The target was a phage tail assembly protein from Nitrosomonadales.

Target sequence: MAFKLAVSETYPHAVIVQLPGEKTPRKLELDFYRLSQAQLTDLSARSRAGEIDDKQFGREVVAGWSGKAVTDEAGDAIEFSASALEQLLEVYPVPASIVTAFYESIGGAKQKN

Starting nanobody, numbered sequentially along the chain: QVQLQESGGGLVQAGGSLRLSCAASGSIDSLNPMGWYRQAPGKEREFVAGILRTVLTYYADSVKGRFTISRDNAKNTVYLQMNSLKPEDTAVYYCAVNKKASFRALLKGDDDYPYWGQGTQVTVSS

Co-folded model of the target and the binder:
């Protein structure tokens, strides 16, 4: 069976978010960009150096979401947009949760120290 | 509804440097990838460099290590720092913004529908 070099630009992944005061973690279904080895190395180095924080990390790797992955108080879908992404990233601890989930999605969990 | 204005082109000797700027106005947000393309006389327009948001970048093989793309989302401006210029870099350089949040279209110059600037001439003399 042959390995095809053509791969999807994005891929879906669940981000597990443990909100303070809630017993059950919430599931946030996001689409991540498929980064090259060089891009992943560069992004990780900048994050370790403190050149980007977790919110900026999220702005770089989140390609989108679909359906009712993110909803308002009434349960209506919030469409992916720059404004919606910023609102999501303001919810603690969503940015850190995204960083953790992103590294899980590429085959290994890296702790942000 | 999106307008792109390039600047910074000109004449430079081989081995020299230039910095291009492209200011975007109108309805654009930080999710739209931006990039630079170039077209030499009698040639097809080709991809030069792209930036997805502010960190993740892509470069044509012919410019890797010599050109650096960067972006200031607060000013909706993208830059192209061009070092070690060669006569074959001579072209009209176009700024582009992609309506879709897809870097594949940006990289390959596919049938995506980007907004384009009017271009700025870069001439590298030997």
């Amino acid at each position: 069976m042959a390995f095809k070099l053509a791969v999807s630009e994005t891929y879906p992944h669940a981000v597990i978010v443990q909100l303070p005061g809630e017993k059950t973690p919430r599931k946030l279904e996001l689409d991540f960009y498929r980064l090259s080895q060089a891009q992943l190395t560069d992004l990780s180095a900048r994050s370790r150096a403190g050149e980007i924080d977790d919110k900026q990390f999220g702005r770089e790797v989140v390609a989108g979401w679909s359906g009712k992955a993110v909803t308002d108080e009434a349960g209506d879908a919030i469409e992916f947009s720059a404004s919606a992404l910023e609102q999501l990233l303001e919810v603690y601890p969503v940015p850190a949760s995204i960083v953790t989930a992103f590294y899980e999605s590429i085959g290994g969990a890296k702790q942000k120290n | 509804q999106v307008q792109l204005q390039e600047s910074g082109g000109g004449l430079v000797q081989a081995g020299g440097s230039l910095r291009l700027s492209c200011a975007a106005s109108g309805s654009i947000d930080s999710l739209n990838p931006m990039g630079w393309y170039r077209q030499a006389p009698g040639k097809e327009r080709e991809f030069v460099a792209g930036i997805l948001r502010t960190v993740l970048t892509y470069y044509a093989d012919s410019v890797k290590g010599r050109f650096t793309i960067s972006r200031d989302n607060a000013k909706n401006t993208v830059y192209l720092q061009m070092n070690s210029l060669k006569p074959e870099d001579t072209a009209v350089y176009y700024c582009a913004v992609n309506k879709k949040a897809s870097f594949r279209a940006l990289l390959k110059g596919d049938d995506d529908y980007p907004y384009w600037g009017q271009g700025t001439q870069v001439t590298v003399s030997s």

All structures and effects on binding described here, however plausible, were computed rather than measured.

The first variant combined L52I, V55I, Y58H and A101P in the binder and was predicted to be neutral. In CDR2, I55 added packing against target R46, while H58 gave up the tyrosine's hydrogen bond and packing with target Q39. Positions 52 and 101 kept their contacts with target Y33. Gain and loss may have cancelled, and the starting design was retained.

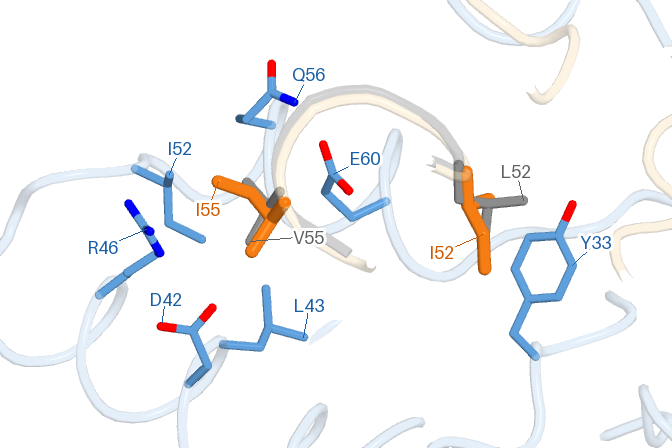
V55I and L52I near target Y33, R46 and E60, with old side chains gray, new ones orange and target residues blue. Here and below, any dashes link polar atoms that lie close in one sampled model; the description keeps to bonds found in a majority of the models.

V55Y alone was expected to hurt badly. The valine had packed against target E60 and hydrogen-bonded to it through the backbone, but the variant could not be placed reliably. The larger ring may have been hard to accommodate in this version of the binder.

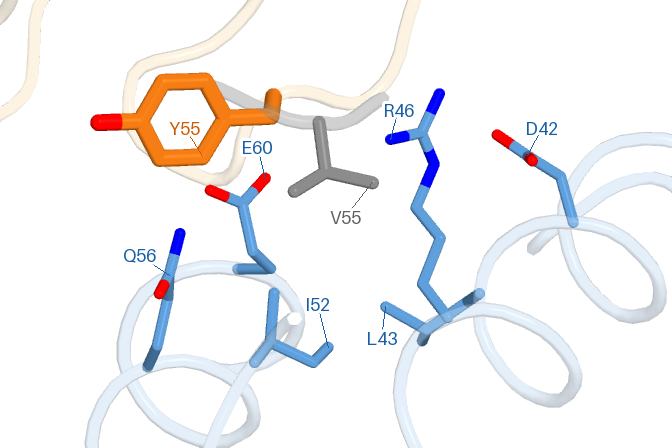
V55Y laid onto the earlier pose, near target R46, I52 and E60.

L31I, in CDR1, was predicted to be beneficial and was carried forward. Isoleucine lay against target F80, S81 and A82, just as leucine had. Elsewhere, binder L56 and Y58 lost hydrogen bonds to target E60 and Q39, respectively, so the contacts did not explain the gain.

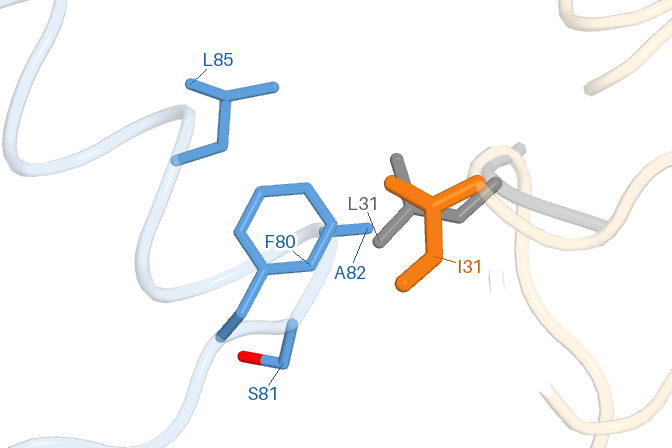
L31I beside target F80, S81, A82 and L85.

A variant with R53H, V55K, T57N and S102K was expected to be a much weaker binder than the best design so far. The original residues had hydrogen-bonded to target Y33, R59, V62, E60, Q39 and E9. No dependable complex emerged, and the damage could not be traced to one replacement.

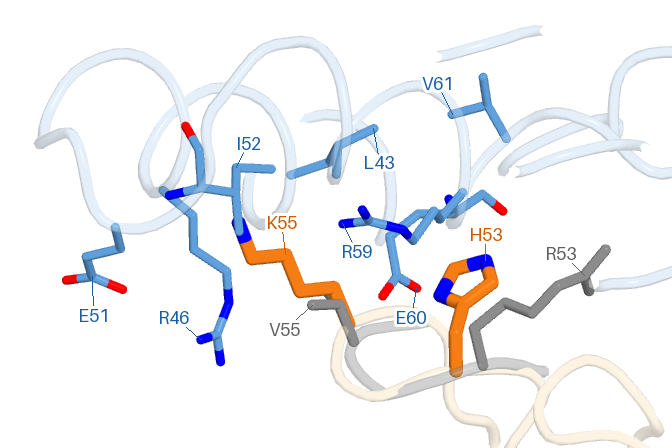
R53H and V55K superimposed on the earlier pose, near target R46, R59 and E60.

V55Y, now added to the I31 design, was predicted to be very harmful. Valine had rested against target R46 and E60, whereas the tyrosine variant had no clear binding position. The change in CDR1 had evidently not made the ring acceptable.

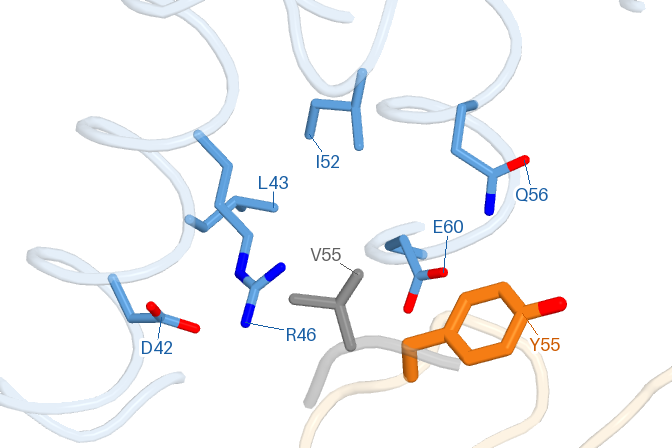
V55Y overlaid on the earlier pose, among target L43, R46 and E60.

With L52F, the nanobody was far less likely to bind, by the model. Leucine had packed against Y33 on a target strand, and its replacement left the binding geometry uncertain. A rigid aromatic ring may have been too bulky for that spot.

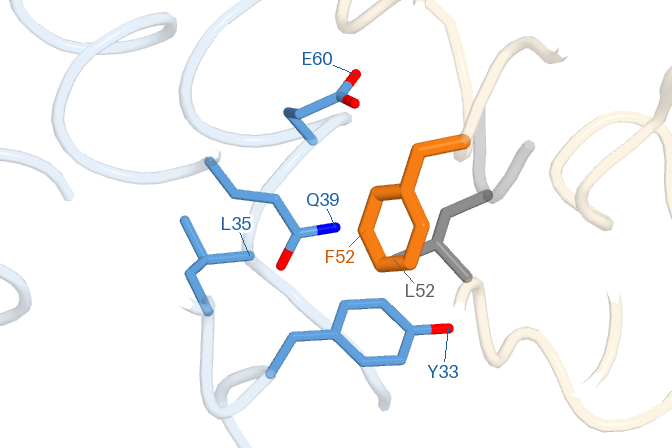
L52F near target Y33, L35, Q39 and E60.

Together, I31G, R53K, V55A and F103W were predicted to be strongly deleterious. Glycine and alanine trimmed away side chains that had touched the target's F80 to A82 stretch and its R46 and E60. The other replacements altered residues that had supplied hydrogen bonds. Without a trustworthy structure, their effects could not be separated.

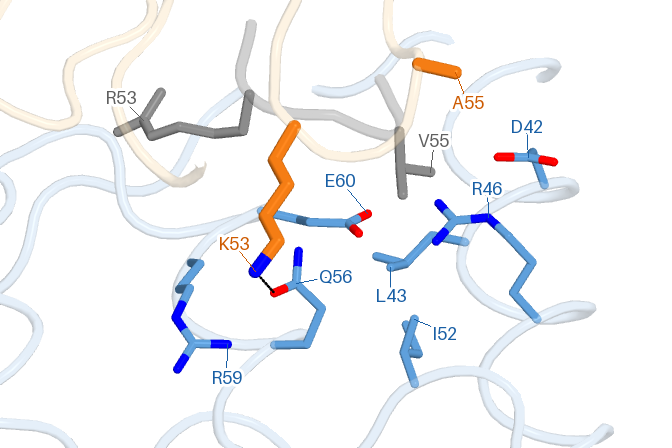
R53K and V55A near target R46, R59 and E60.

A101P by itself, in CDR3, was predicted to be harmless but brought no advantage and was not kept. Proline preserved the backbone hydrogen bond to target Y33 and added packing against target F80, a contact that apparently counted for little.

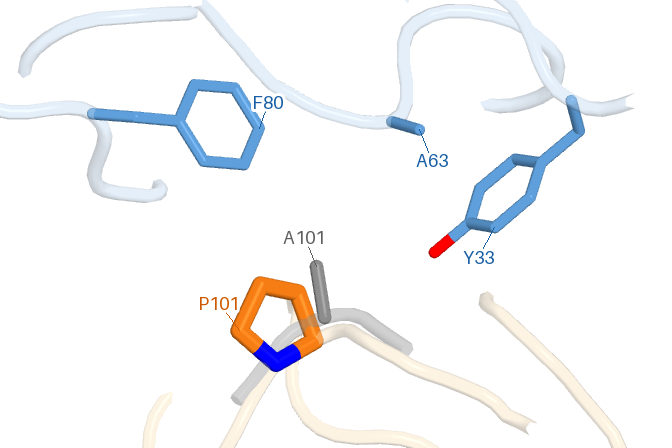
A101P beside target Y33, A63 and F80.

The combination of S30W, L52I and A101P was expected to help, and all three were carried forward. Binder S30 had only grazed target A82, whereas tryptophan spread across target R59, A82, L85 and E86. Binder I52 still met target Y33, now joined by binder L56, but P101 lost the hydrogen bond there. Binder D29 also let go of target A82, and L56 of target E60. The broad indole contact seemed the likeliest source of the gain, although no variant isolated it.

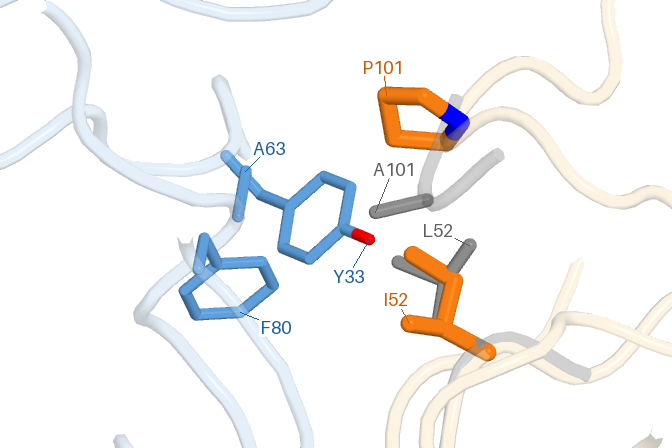
A101P and L52I near target Y33, A63 and F80.

R53K was predicted to be highly deleterious despite preserving the charge. Lysine still packed against target E60 and hydrogen-bonded to the backbone of target R59 and V62, but the hydrogen bond to target Y33 gave way to simple packing. This suggested that the site favored the reach and multiple donors of arginine's flat guanidinium group.

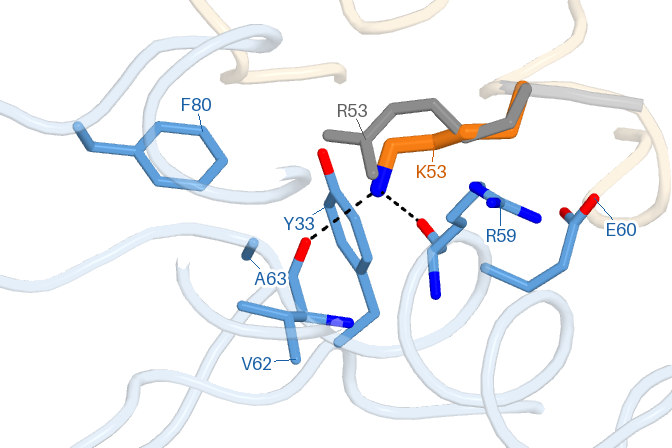
R53K among target Y33, R59, E60 and V62.

V55Y, L56K, P101N and R104H were together expected to hurt severely. Binder L56 had sat against target Y33 and L35, a largely nonpolar surface where lysine's charge could be costly. Binder R104 had engaged target V7 and E9, and V55 had touched target L43, R46 and E60. The variant found no convincing placement, leaving the cause unresolved.

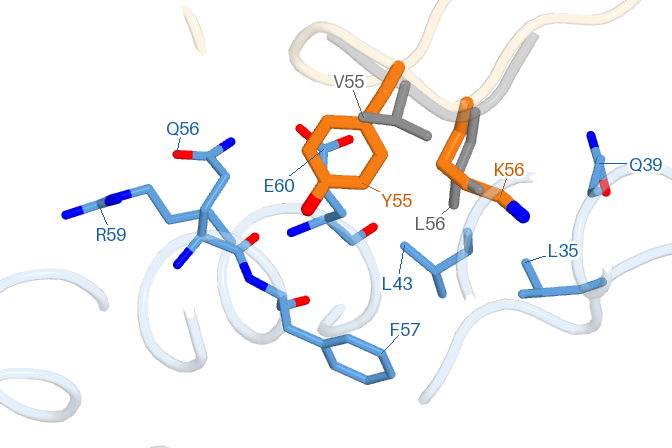
V55Y and L56K laid onto the earlier pose, near target L35, Q39, L43 and E60.

The variant carrying V55Y, Y58H, Y113S and P114N was expected to be a stronger binder and became the best design so far. Y55 kept the backbone hydrogen bond to target E60 and the packing against R46 and E60, while trading target L43 for target I52. H58 left target Q39, which binder L56 picked up as it left Y33, and binder T54 lost its side-chain bond to E60. Positions 113 and 114 had no persistent target contact before or after. Since V55Y had fared so poorly earlier, its acceptance probably depended on the surrounding replacements, though which ones was unclear.

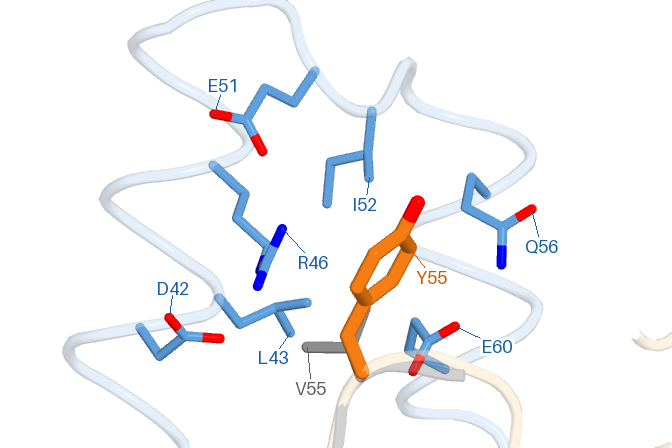
V55Y among target L43, R46, I52 and E60.

Introducing I31Y, T54Y and L56F made binding much less likely, by the model. Binder I31 had lain along target F80 to A82, T54 had bonded to target E60 through its backbone, and L56 had touched target L35, Q39 and E60. Three new rings may have crowded the interface, but the modelled complex was too uncertain to tell.

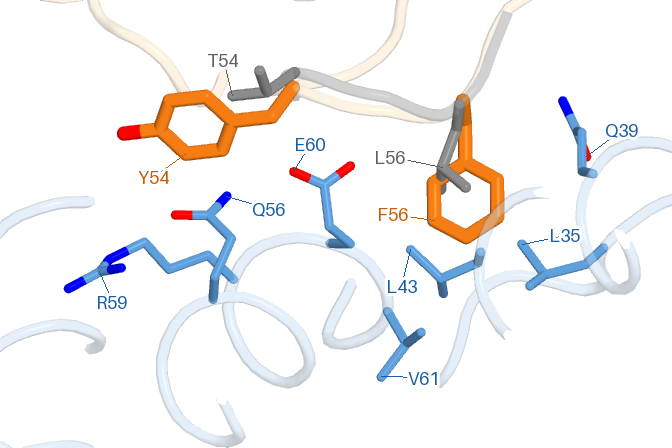
L56F and T54Y overlaid on the earlier pose, near target L35, Q39, Q56 and E60.

I31W, I52P, S102D and R104L were predicted to be very harmful as a set. W31 no longer touched target S81, while P52 still met target Y33. In CDR3, D102 and the unchanged F103 lost hydrogen bonds to target E9, and L104 lost the bond to the backbone of target V7. New contacts from binder L56 and H58 did not compensate. Adding a carboxylate and removing a positive charge beside acidic E9 plausibly contributed.

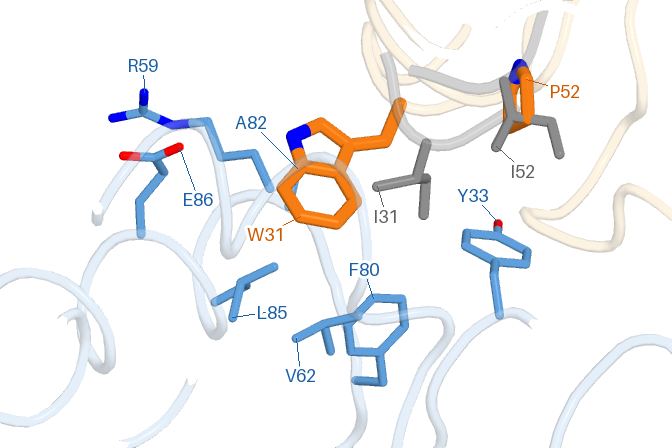
I31W and binder I52P near target Y33, F80 and A82.

T54D alone was expected to give a far weaker binder. Threonine had hydrogen-bonded through its backbone to target E60, and with aspartate the nanobody could not be positioned with any certainty. Repulsion between neighboring carboxylates was a likely reason.

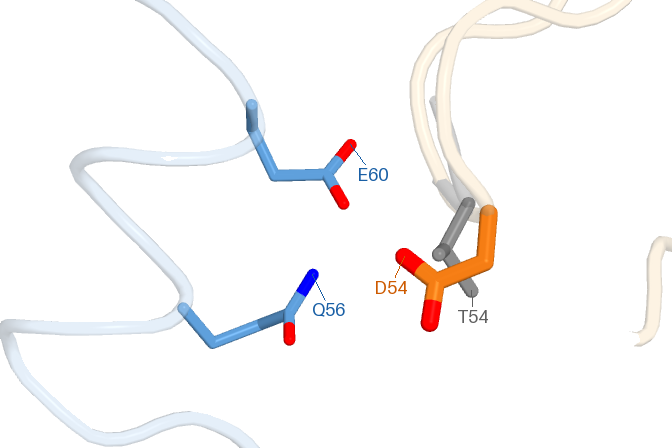
T54D superimposed on the earlier pose, beside target Q56 and E60.

L107Q, in CDR3, was predicted to be helpful and was kept. Neither leucine nor glutamine made lasting contact with the target, so the interface offered no direct explanation.

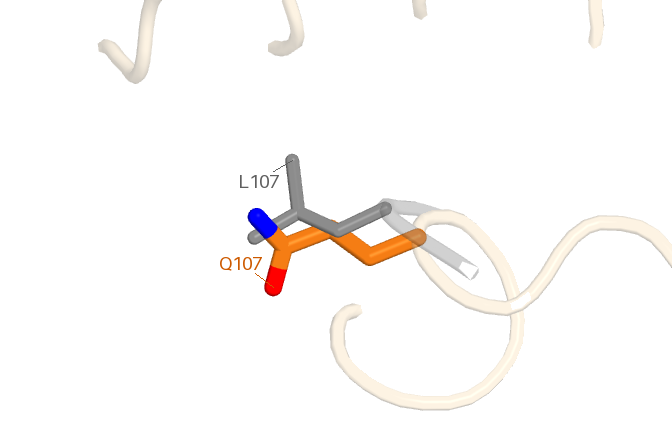
L107Q, with no target residue close enough to be drawn.

That variant was the best overall and was expected to be a much stronger binder than the starting nanobody, with a confidently modelled interface. It carried S30W, L31I, L52I, V55Y, Y58H, A101P, L107Q, Y113S and P114N.

Final sequence: QVQLQESGGGLVQAGGSLRLSCAASGSIDWINPMGWYRQAPGKEREFVAGIIRTYLTHYADSVKGRFTISRDNAKNTVYLQMNSLKPEDTAVYYCAVNKKPSFRALQKGDDDSNYWGQGTQVTVSS

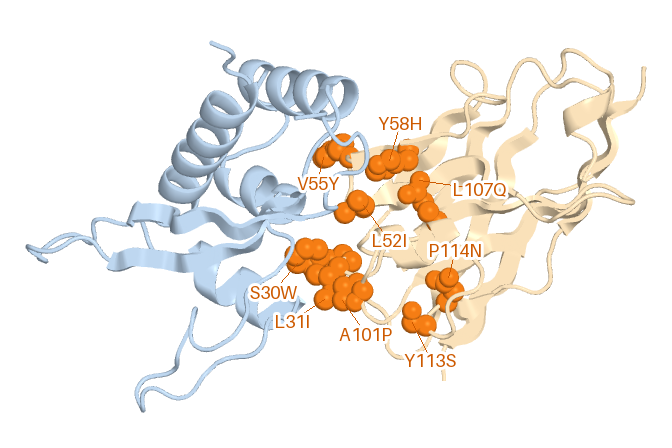
The whole final complex, with the target pale blue, the binder pale orange and side chains that differ from the start as orange spheres.

The predictions favored an interface centered on CDR2, with backbone hydrogen bonds from binder positions 54 and 55 to target E60 and from 57 to target Q39. They preferred arginine at 53, which in the final design packed against target Y33, R59 and E60 and bonded to the backbone of R59 and V62, though no longer to Y33. Around it they favored leucine or isoleucine at 52, threonine at 54 and leucine at 56. In CDR1, the best design covered the target surface around F80, A82 and L85 with tryptophan at 30 and isoleucine at 31. In CDR3, it held target V7 and E9 through R104 and the backbone of F103.

The clearest replacements to avoid, by the model, were phenylalanine at 52, lysine at 53 and aspartate at 54. Changes at 56 and at 102 to 104 were also disfavored, but were only tried in combinations. Tyrosine at 55 was favored only in designs that also carried H58, S113 and N114 along with the earlier gains, so the predictions supported keeping that set together and otherwise retaining valine.